# Editing a minibinder against ribosomal protein uL11

The target was the large ribosomal subunit protein uL11 from Escherichia coli.

Target sequence: AKKVQAYVKLQVAAGMANPSPPVGPALGQQGVNIMEFCKAFNAKTDSIEKGLPIPVVITVYADRSFTFVTKTPPAAVLLKKAAGIKSGSGKPNKDKVGKISRAQLQEIAQTKAADMTGADIEAMTRSIEGTARSMGLVVED

Starting binder sequence: MDRYERAAERMKRVYEDFKRRNPGEEAQLYWAYQAFLFYMEKYRDADPEEQDRIYEEFVRFARESGSSEVIREFLRLQRDEFEEIRRRR

Co-folded model of the target and the binder:
Amino acid sequence: AKKVQAYVKLQVAAGMANPSPPVGPALGQQGVNIMEFCKAFNAKTDSIEKGLPIPVVITVYADRSFTFVTKTPPAAVLLKKAAGIKSGSGKPNKDKVGKISRAQLQEIAQTKAADMTGADIEAMTRSIEGTARSMGLVVED
Amino acid sequence: MDRYERAAERMKRVYEDFKRRNPGEEAQLYWAYQAFLFYMEKYRDADPEEQDRIYEEFVRFARESGSSEVIREFLRLQRDEFEEIRRRR
Repeated sequence: AKKVQAYVKLQVAAGMANPSPPVGPALGQQGVNIMEFCKAFNAKTDSIEKGLPIPVVITVYADRSFTFVTKTPPAAVLLKKAAGIKSGSGKPNKDKVGKISRAQLQEIAQTKAADMTGADIEAMTRSIEGTARSMGLVVED
Repeated sequence: MDRYERAAERMKRVYEDFKRRNPGEEAQLYWAYQAFLFYMEKYRDADPEEQDRIYEEFVRFARESGSSEVIREFLRLQRDEFEEIRRRR
């Protein structure tokens, strides 16, 4: 089995990995083939909306080879996309910035469940609703 | 040997020279060299309209990525090489 040298954790835009910071310098510091990573990541995320920030954990081995896993985007990112907003509110109780439906919350919960073993969709939906309210979104039925 | 392979060979020689002359910059030089290979391969495989867009991406990358005079000079030489390839398409 290969000996792990390092873990590199990044968020990378789906389909848009390139050698620019932060990807290039982070991987270059570890001696990893940056071109190979960008190509593999872009291929793996080809079915995902381009530009969506994807959390990735890259495992670097002593021989400079690597593997990586991608995770679903953070809930806040998915909520912004679903509500059609660019940023949350600085005053979420006073300044509402958008709307989101419970159906959209449930859809996001199902997307996020892919990262979790034994996910309780109803509990996740309530958690995502809380995140939405903290961003200044009005939750509609 | 095609022109993209010749460009890669010339840039490899430049990279090795910069690495030898600039101990302490090895990680950044490695990163910048890998970036050149990435953009050149992407450019080689693209149709002309996409090639223009890829070239503009590379120019922006080169402009924004210089962390030291050494790296800025290396990226400038990469841009010169890319320009030569672009002129001959």

Everything said here about structures and binding came from computational prediction, and none of it was measured.

## The binder's second helix and its surroundings

The first mutant carried four edits: Y30→L, W31→Q and A35→L in the binder's second helix, and F61→S in its third. The starting design was our template, meaning the best design so far, and it had no reliable placement on the target, so we couldn't say what the old residues touched. Predicted binding was weaker, and the mutant couldn't be placed either. Losing three aromatic rings may have removed useful packing surface.

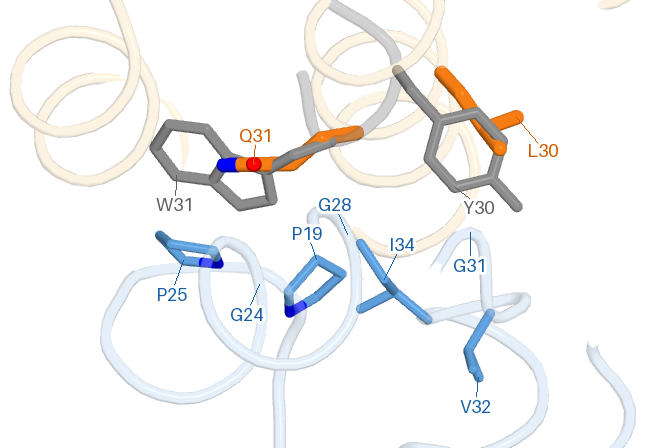
Binder edits W31→Q and Y30→L, old side chains gray and new ones orange, with target residues including P19, P25 and V32 in blue. Throughout, dashed lines are the polar contacts of just the one model drawn; the text goes by what most predictions agree on, which may be fewer bonds.

Next came Q28→E alone, which put a negative charge on the second helix in place of a glutamine with no known partner. Computed binding stayed about level. The pose remained uncertain, and the template stood.

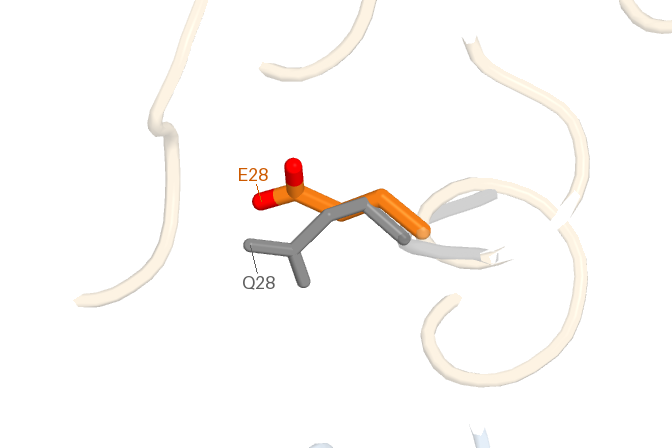
Binder edit Q28→E, with no target residue near enough to draw.

A35→G removed a methyl group from the same helix, again where contacts were unknown. Predicted affinity hardly moved, and the edit wasn't kept. The glycine did graze target P19, apparently too lightly to matter by itself.

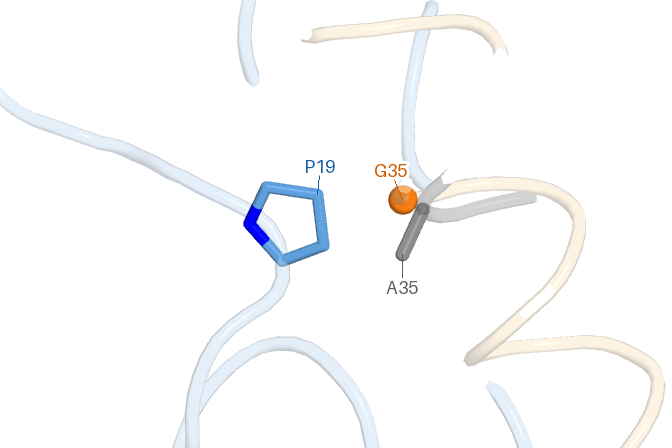
Binder edit A35→G beside target P19.

The fourth mutant spread out, with K12→E in the first helix, Q34→S in the second, G66→F in a loop and D80→E in the fourth helix. None of the old residues had an assignable contact. Together, the edits left predicted binding much as it was. With no dependable pose, we couldn't tell whether each was harmless or their effects cancelled.

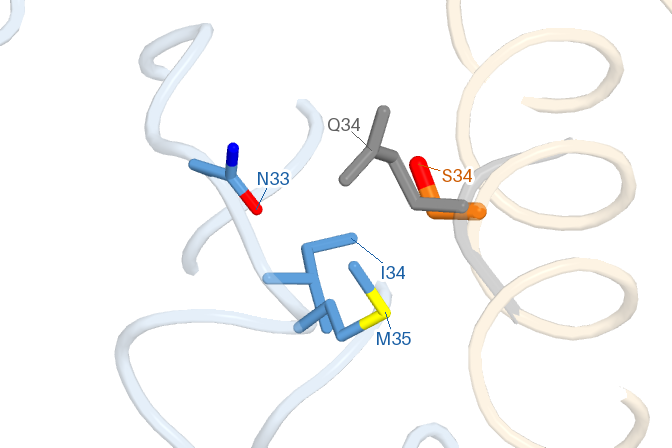
Binder edit Q34→S with target N33, I34 and M35.

Then A35→G returned on the same unplaced template, joined by F61→W, the loop edit S65→W and the fourth-helix edit V70→A. Computed binding went down. Two bulky tryptophans may have been hard to accommodate, though no trustworthy structure emerged to show it.

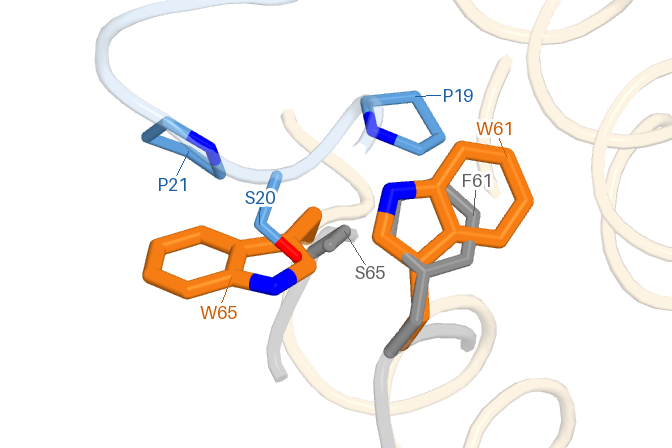
Binder edits F61→W and S65→W with target P19, S20 and P21.

The sixth mutant stayed within the second helix, combining W31→M, A35→I, F38→Y and Y39→N at positions whose partners were still unknown. This set was predicted to impair binding, and the placement stayed unresolved. It gave up two rings and added a branched side chain, and either change could have hurt.

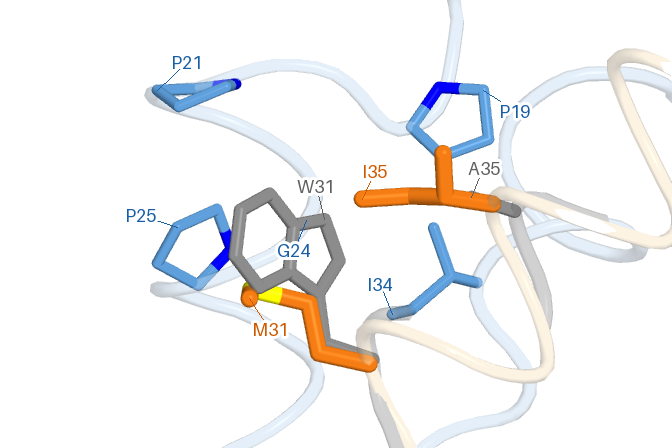
Binder edits W31→M and A35→I near target P19, P21 and I34.

What about L37→M? Here a second-helix leucine, its contacts undefined, became a more flexible side chain of similar size. Predicted affinity was essentially unchanged and the pose no clearer, as might be expected of so conservative a swap.

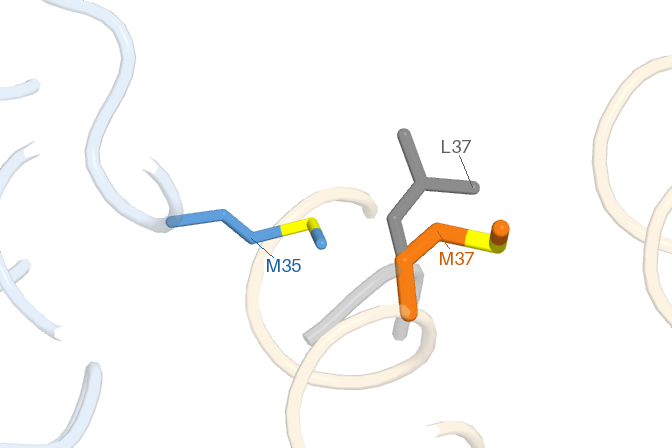
Binder edit L37→M beside target M35.

W31→Y, A35→I and Y39→T revisited three residues of that helix, still with no established partners. Predicted affinity decreased, and no firm pose appeared. Like the sixth mutant, this one shrank positions 31 and 39 while enlarging 35, a suggestive pattern that singled out no one edit.

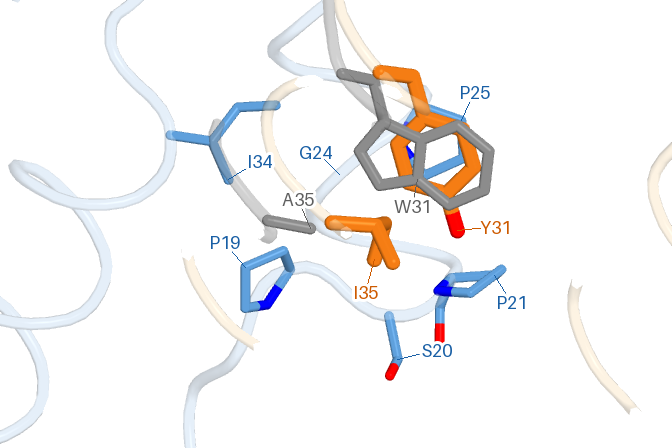
Binder edits W31→Y and A35→I near target P19, P21 and P25.

F38→S traded a second-helix ring, whose contacts we couldn't yet see, for a small polar group. Computed binding went down. The serine couldn't be located reliably either, but because this edit came alone, it suggested that position 38 benefited from a large side chain.

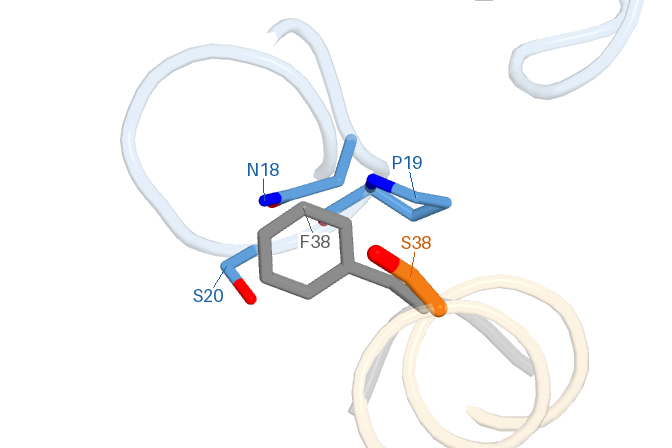
Binder edit F38→S, the old binder overlaid on the new pose, with target N18, P19 and S20.

## The target loop around P19

The tenth mutant brought together A35→G and F38→Y in the second helix and S65→H in the loop. The template was still the starting design, with no readable contacts. Predicted binding was slightly stronger, and this became the new template.

Now we had an interface to look at. Binder Y38 hydrogen-bonded to the backbone of target A17 and lay against target N18, P19 and M35. Binder G35 just brushed target P19, while binder H65 rested on target P21. Rings pack well against proline, and tyrosine adds a hydroxyl that can reach exposed loop backbone, so both new rings plausibly helped. A35→G had done little alone, but the credit couldn't be divided.

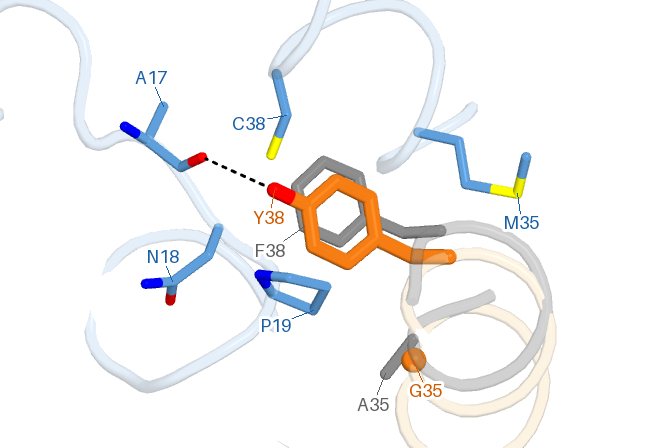
Binder edits F38→Y and A35→G with target A17, N18, P19 and M35.

On that template, Y39→W enlarged a second-helix ring that already sat against target P19. Predicted affinity increased, and the edit was carried forward. The tryptophan met the same proline, so the gain probably came from a broader aromatic face covering an existing partner.

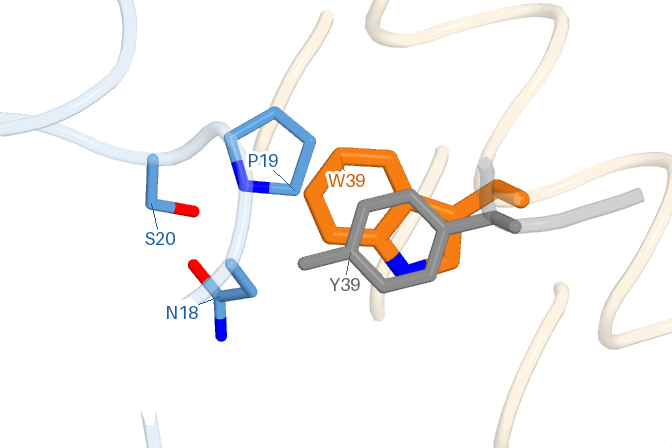
Binder edit Y39→W with target N18, P19 and S20.

## The aromatic residues facing the target's loops and helices

W31→F addressed a tryptophan that hydrogen-bonded to the backbone of target P19 and nestled against target P21, G24, P25 and I34. Computed binding went down sharply, and the binder no longer had a reliable placement. Phenylalanine is aromatic too, but it is smaller and lacks the indole NH, so a ring alone seemed insufficient here.

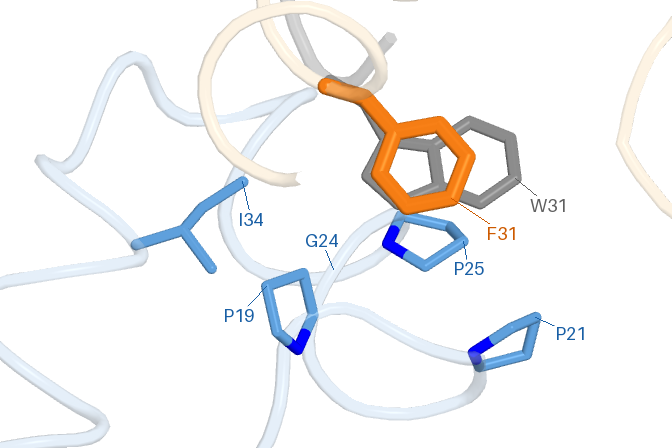
Binder edit W31→F with target P19, P21, G24, P25 and I34.

Next door, Y30→N replaced a tyrosine that lay across target G28, G31 and V32 and hydrogen-bonded to the backbone of that valine. Predicted binding was far weaker, with no convincing pose. Glycines leave a surface open for a ring to lie on, and asparagine was probably too short and polar to cover it.

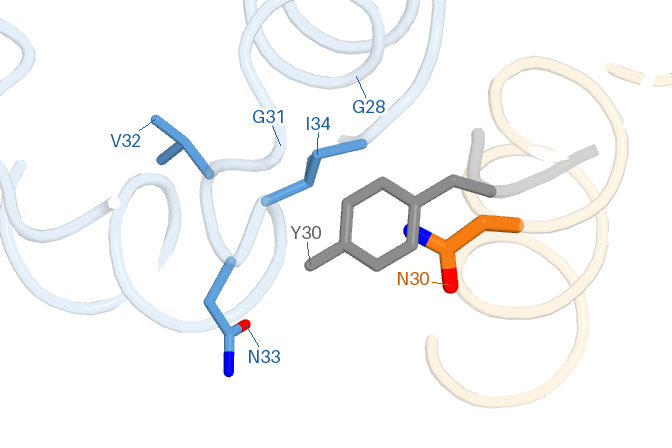
Binder edit Y30→N near target G28, G31 and V32.

The next mutant combined K12→E, W39→Y and the loop edit S67→E. Of the old binder residues, only W39 had a steady partner, target P19. The combination was predicted to impair binding. The restored tyrosine still met that proline; elsewhere, binder H65 picked up target S20, and binder Y30 stopped packing against target V32. Undoing the earlier tryptophan gain was the simplest explanation, although the glutamates may have contributed.

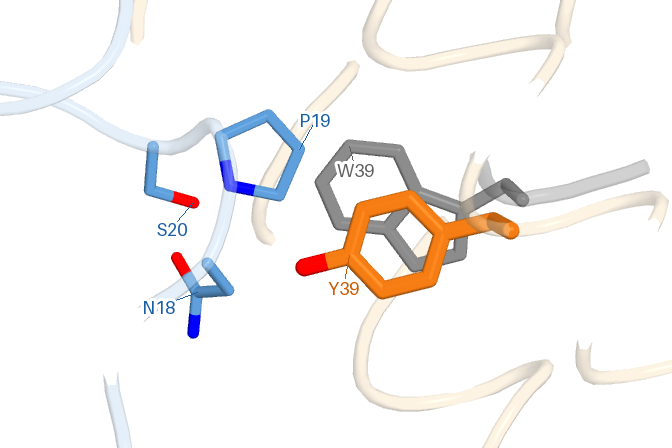
Binder edit W39→Y with target N18, P19 and S20.

Then W31→Q was tried alone, at the tryptophan that bonded to the target's P19 backbone and touched its P21, G24, P25 and I34. Predicted affinity decreased, though less than with phenylalanine. Glutamine kept the hydrogen bond and the packing, except against target P21. Binder Y30 also lost target G28, while binder E41 gained target M35. The comparison suggested that a hydrogen-bond donor helped hold the pose, and that tryptophan did best by pairing one with a broad ring.

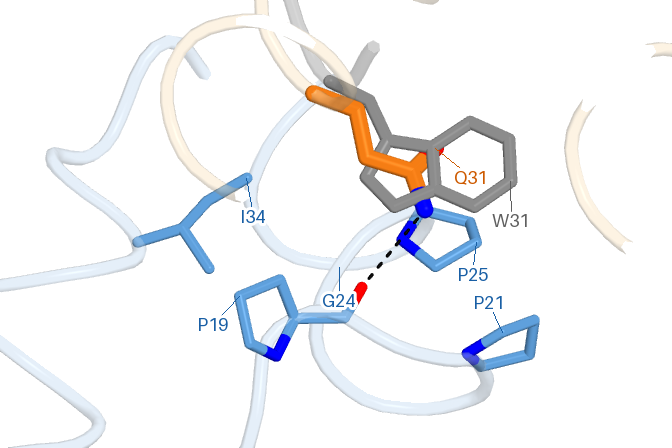
Binder edit W31→Q with target P19, P21, G24, P25 and I34.

Y38→F, K42→E and H65→W came as a group. In the template, binder Y38 leaned on target N18, P19 and M35, binder H65 touched target P21, and binder K42, on the second helix, had no lasting contact. Computed binding went down a long way, and the pose became uncertain. The missing hydroxyl, the reversed charge or the larger loop residue could each have been responsible.

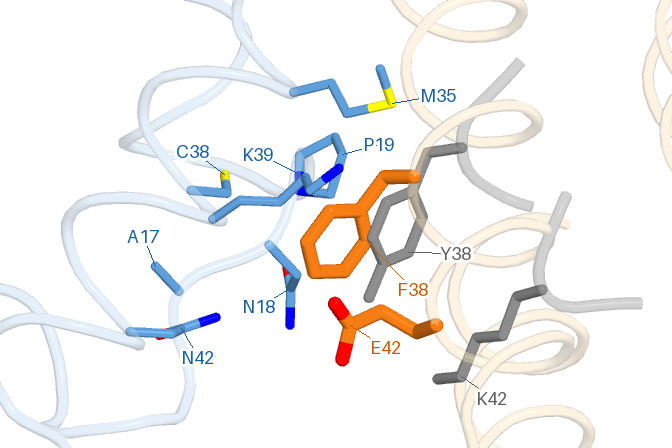
Binder edits Y38→F and K42→E near target A17, P19, M35 and K39.

Another mutant joined A27→N, Y30→L, W31→Y and H65→W. Binder A27, on the second helix, had only skimmed target G28 and Q29. The binder's Y30 had covered the target's G28, G31 and V32, W31 had reached from target P19 to I34, and H65 had met target P21. The result was a large decrease in predicted affinity, leaving no contacts we could trust. That fit the sensitivity of positions 30 and 31, without clearing the other edits.

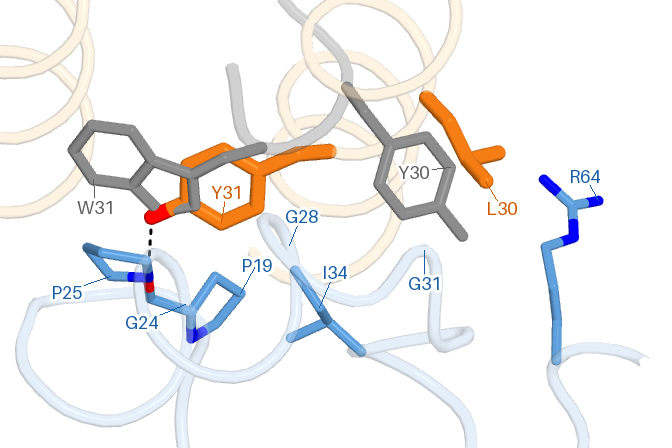
Binder edits W31→Y and Y30→L near target P19, P25, G28 and G31.

## The binder's loop and neighbouring helices

Q28→E and M40→L in the second helix were then combined with G66→F and S67→K in the loop. None of the four old residues touched the target consistently. Predicted binding was far stronger, and all four edits entered the template.

The new residues made no steady contact either, and binder Y30 actually lost its packing against target G28, so the contacts didn't explain the gain. Perhaps the edits steadied the binder's own shape. Q28→E alone, and G66→F in another group, had made little difference to the starting design, but neither was isolated here.

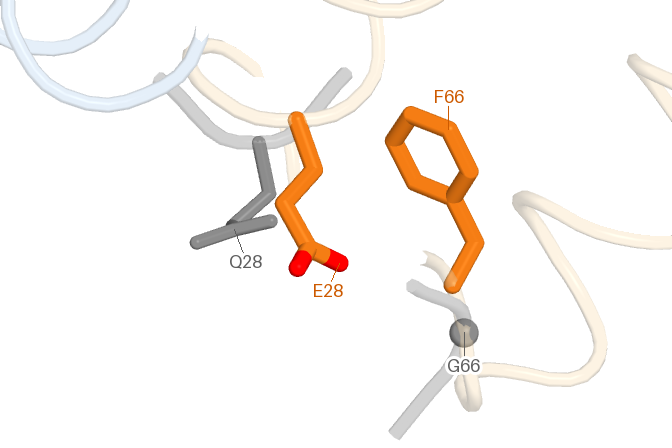
Binder edits Q28→E and G66→F, with no target residue close enough to show.

W31→T, F61→N and H65→V exchanged three rings for smaller side chains. Binder W31 had held its backbone bond to target P19 and its surrounding packing, binder F61 had pressed against target P19 and S20, and binder H65 against target P21. These edits were predicted to impair binding severely, and no dependable pose remained. They likely stripped much of the cover from the target's proline loop.

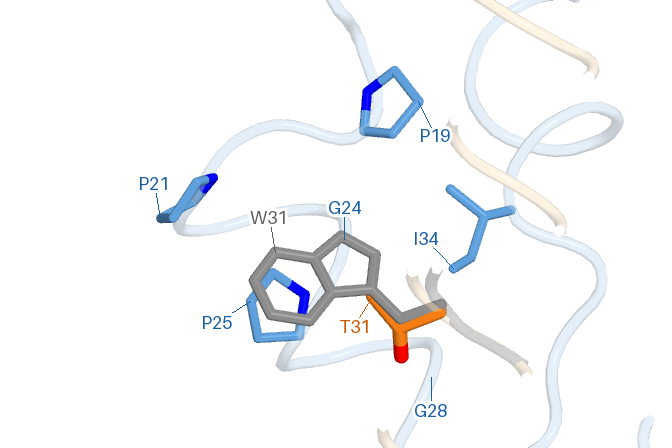
Binder edit W31→T near target P19, P21, P25 and I34.

## The whole interface

The best design was the eighteenth mutant, which carried Q28→E, A35→G, F38→Y, Y39→W, M40→L, S65→H, G66→F and S67→K. Its predicted binding was far stronger than the starting design's, and its interface was modelled with moderate confidence.

Final binder sequence: MDRYERAAERMKRVYEDFKRRNPGEEAELYWAYQGFLYWLEKYRDADPEEQDRIYEEFVRFAREHFKSEVIREFLRLQRDEFEEIRRRR

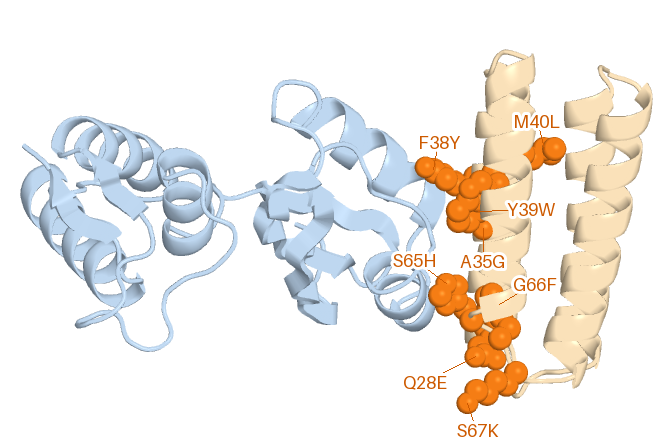
The final complex, with the target pale blue, the binder pale orange and side chains that differ from the start as orange spheres.

So what did this target want? The predictions favored aromatic side chains laid over its prolines and glycines, with hydrogen bonds to its backbone. Single edits gave the clearest support: tryptophan at binder position 31, offering both a broad ring and a donor for target P19; tyrosine at 30, over target G31 and V32; and tryptophan at 39, against target N18 and P19. Position 38 also favored a ring, and the final tyrosine there bonded to the backbone of target A17.

Less directly, the predictions favored keeping binder F61 and H65 along target P19 to P21, with a small residue at binder position 35. In the final model, binder Q34 also bonded to the backbone of target I34 and M35, binder A27 met target Q29, and binder E41 formed a salt bridge with target K39, though none was tested alone.

The predictions disfavored shrinking the central rings, and every group of edits containing a bulkier residue at binder position 35 or tryptophan at 65 lost ground. They also favored binder E28, L40, F66 and K67 as a set, a reminder that positions with no steady target contact were worth exploring too.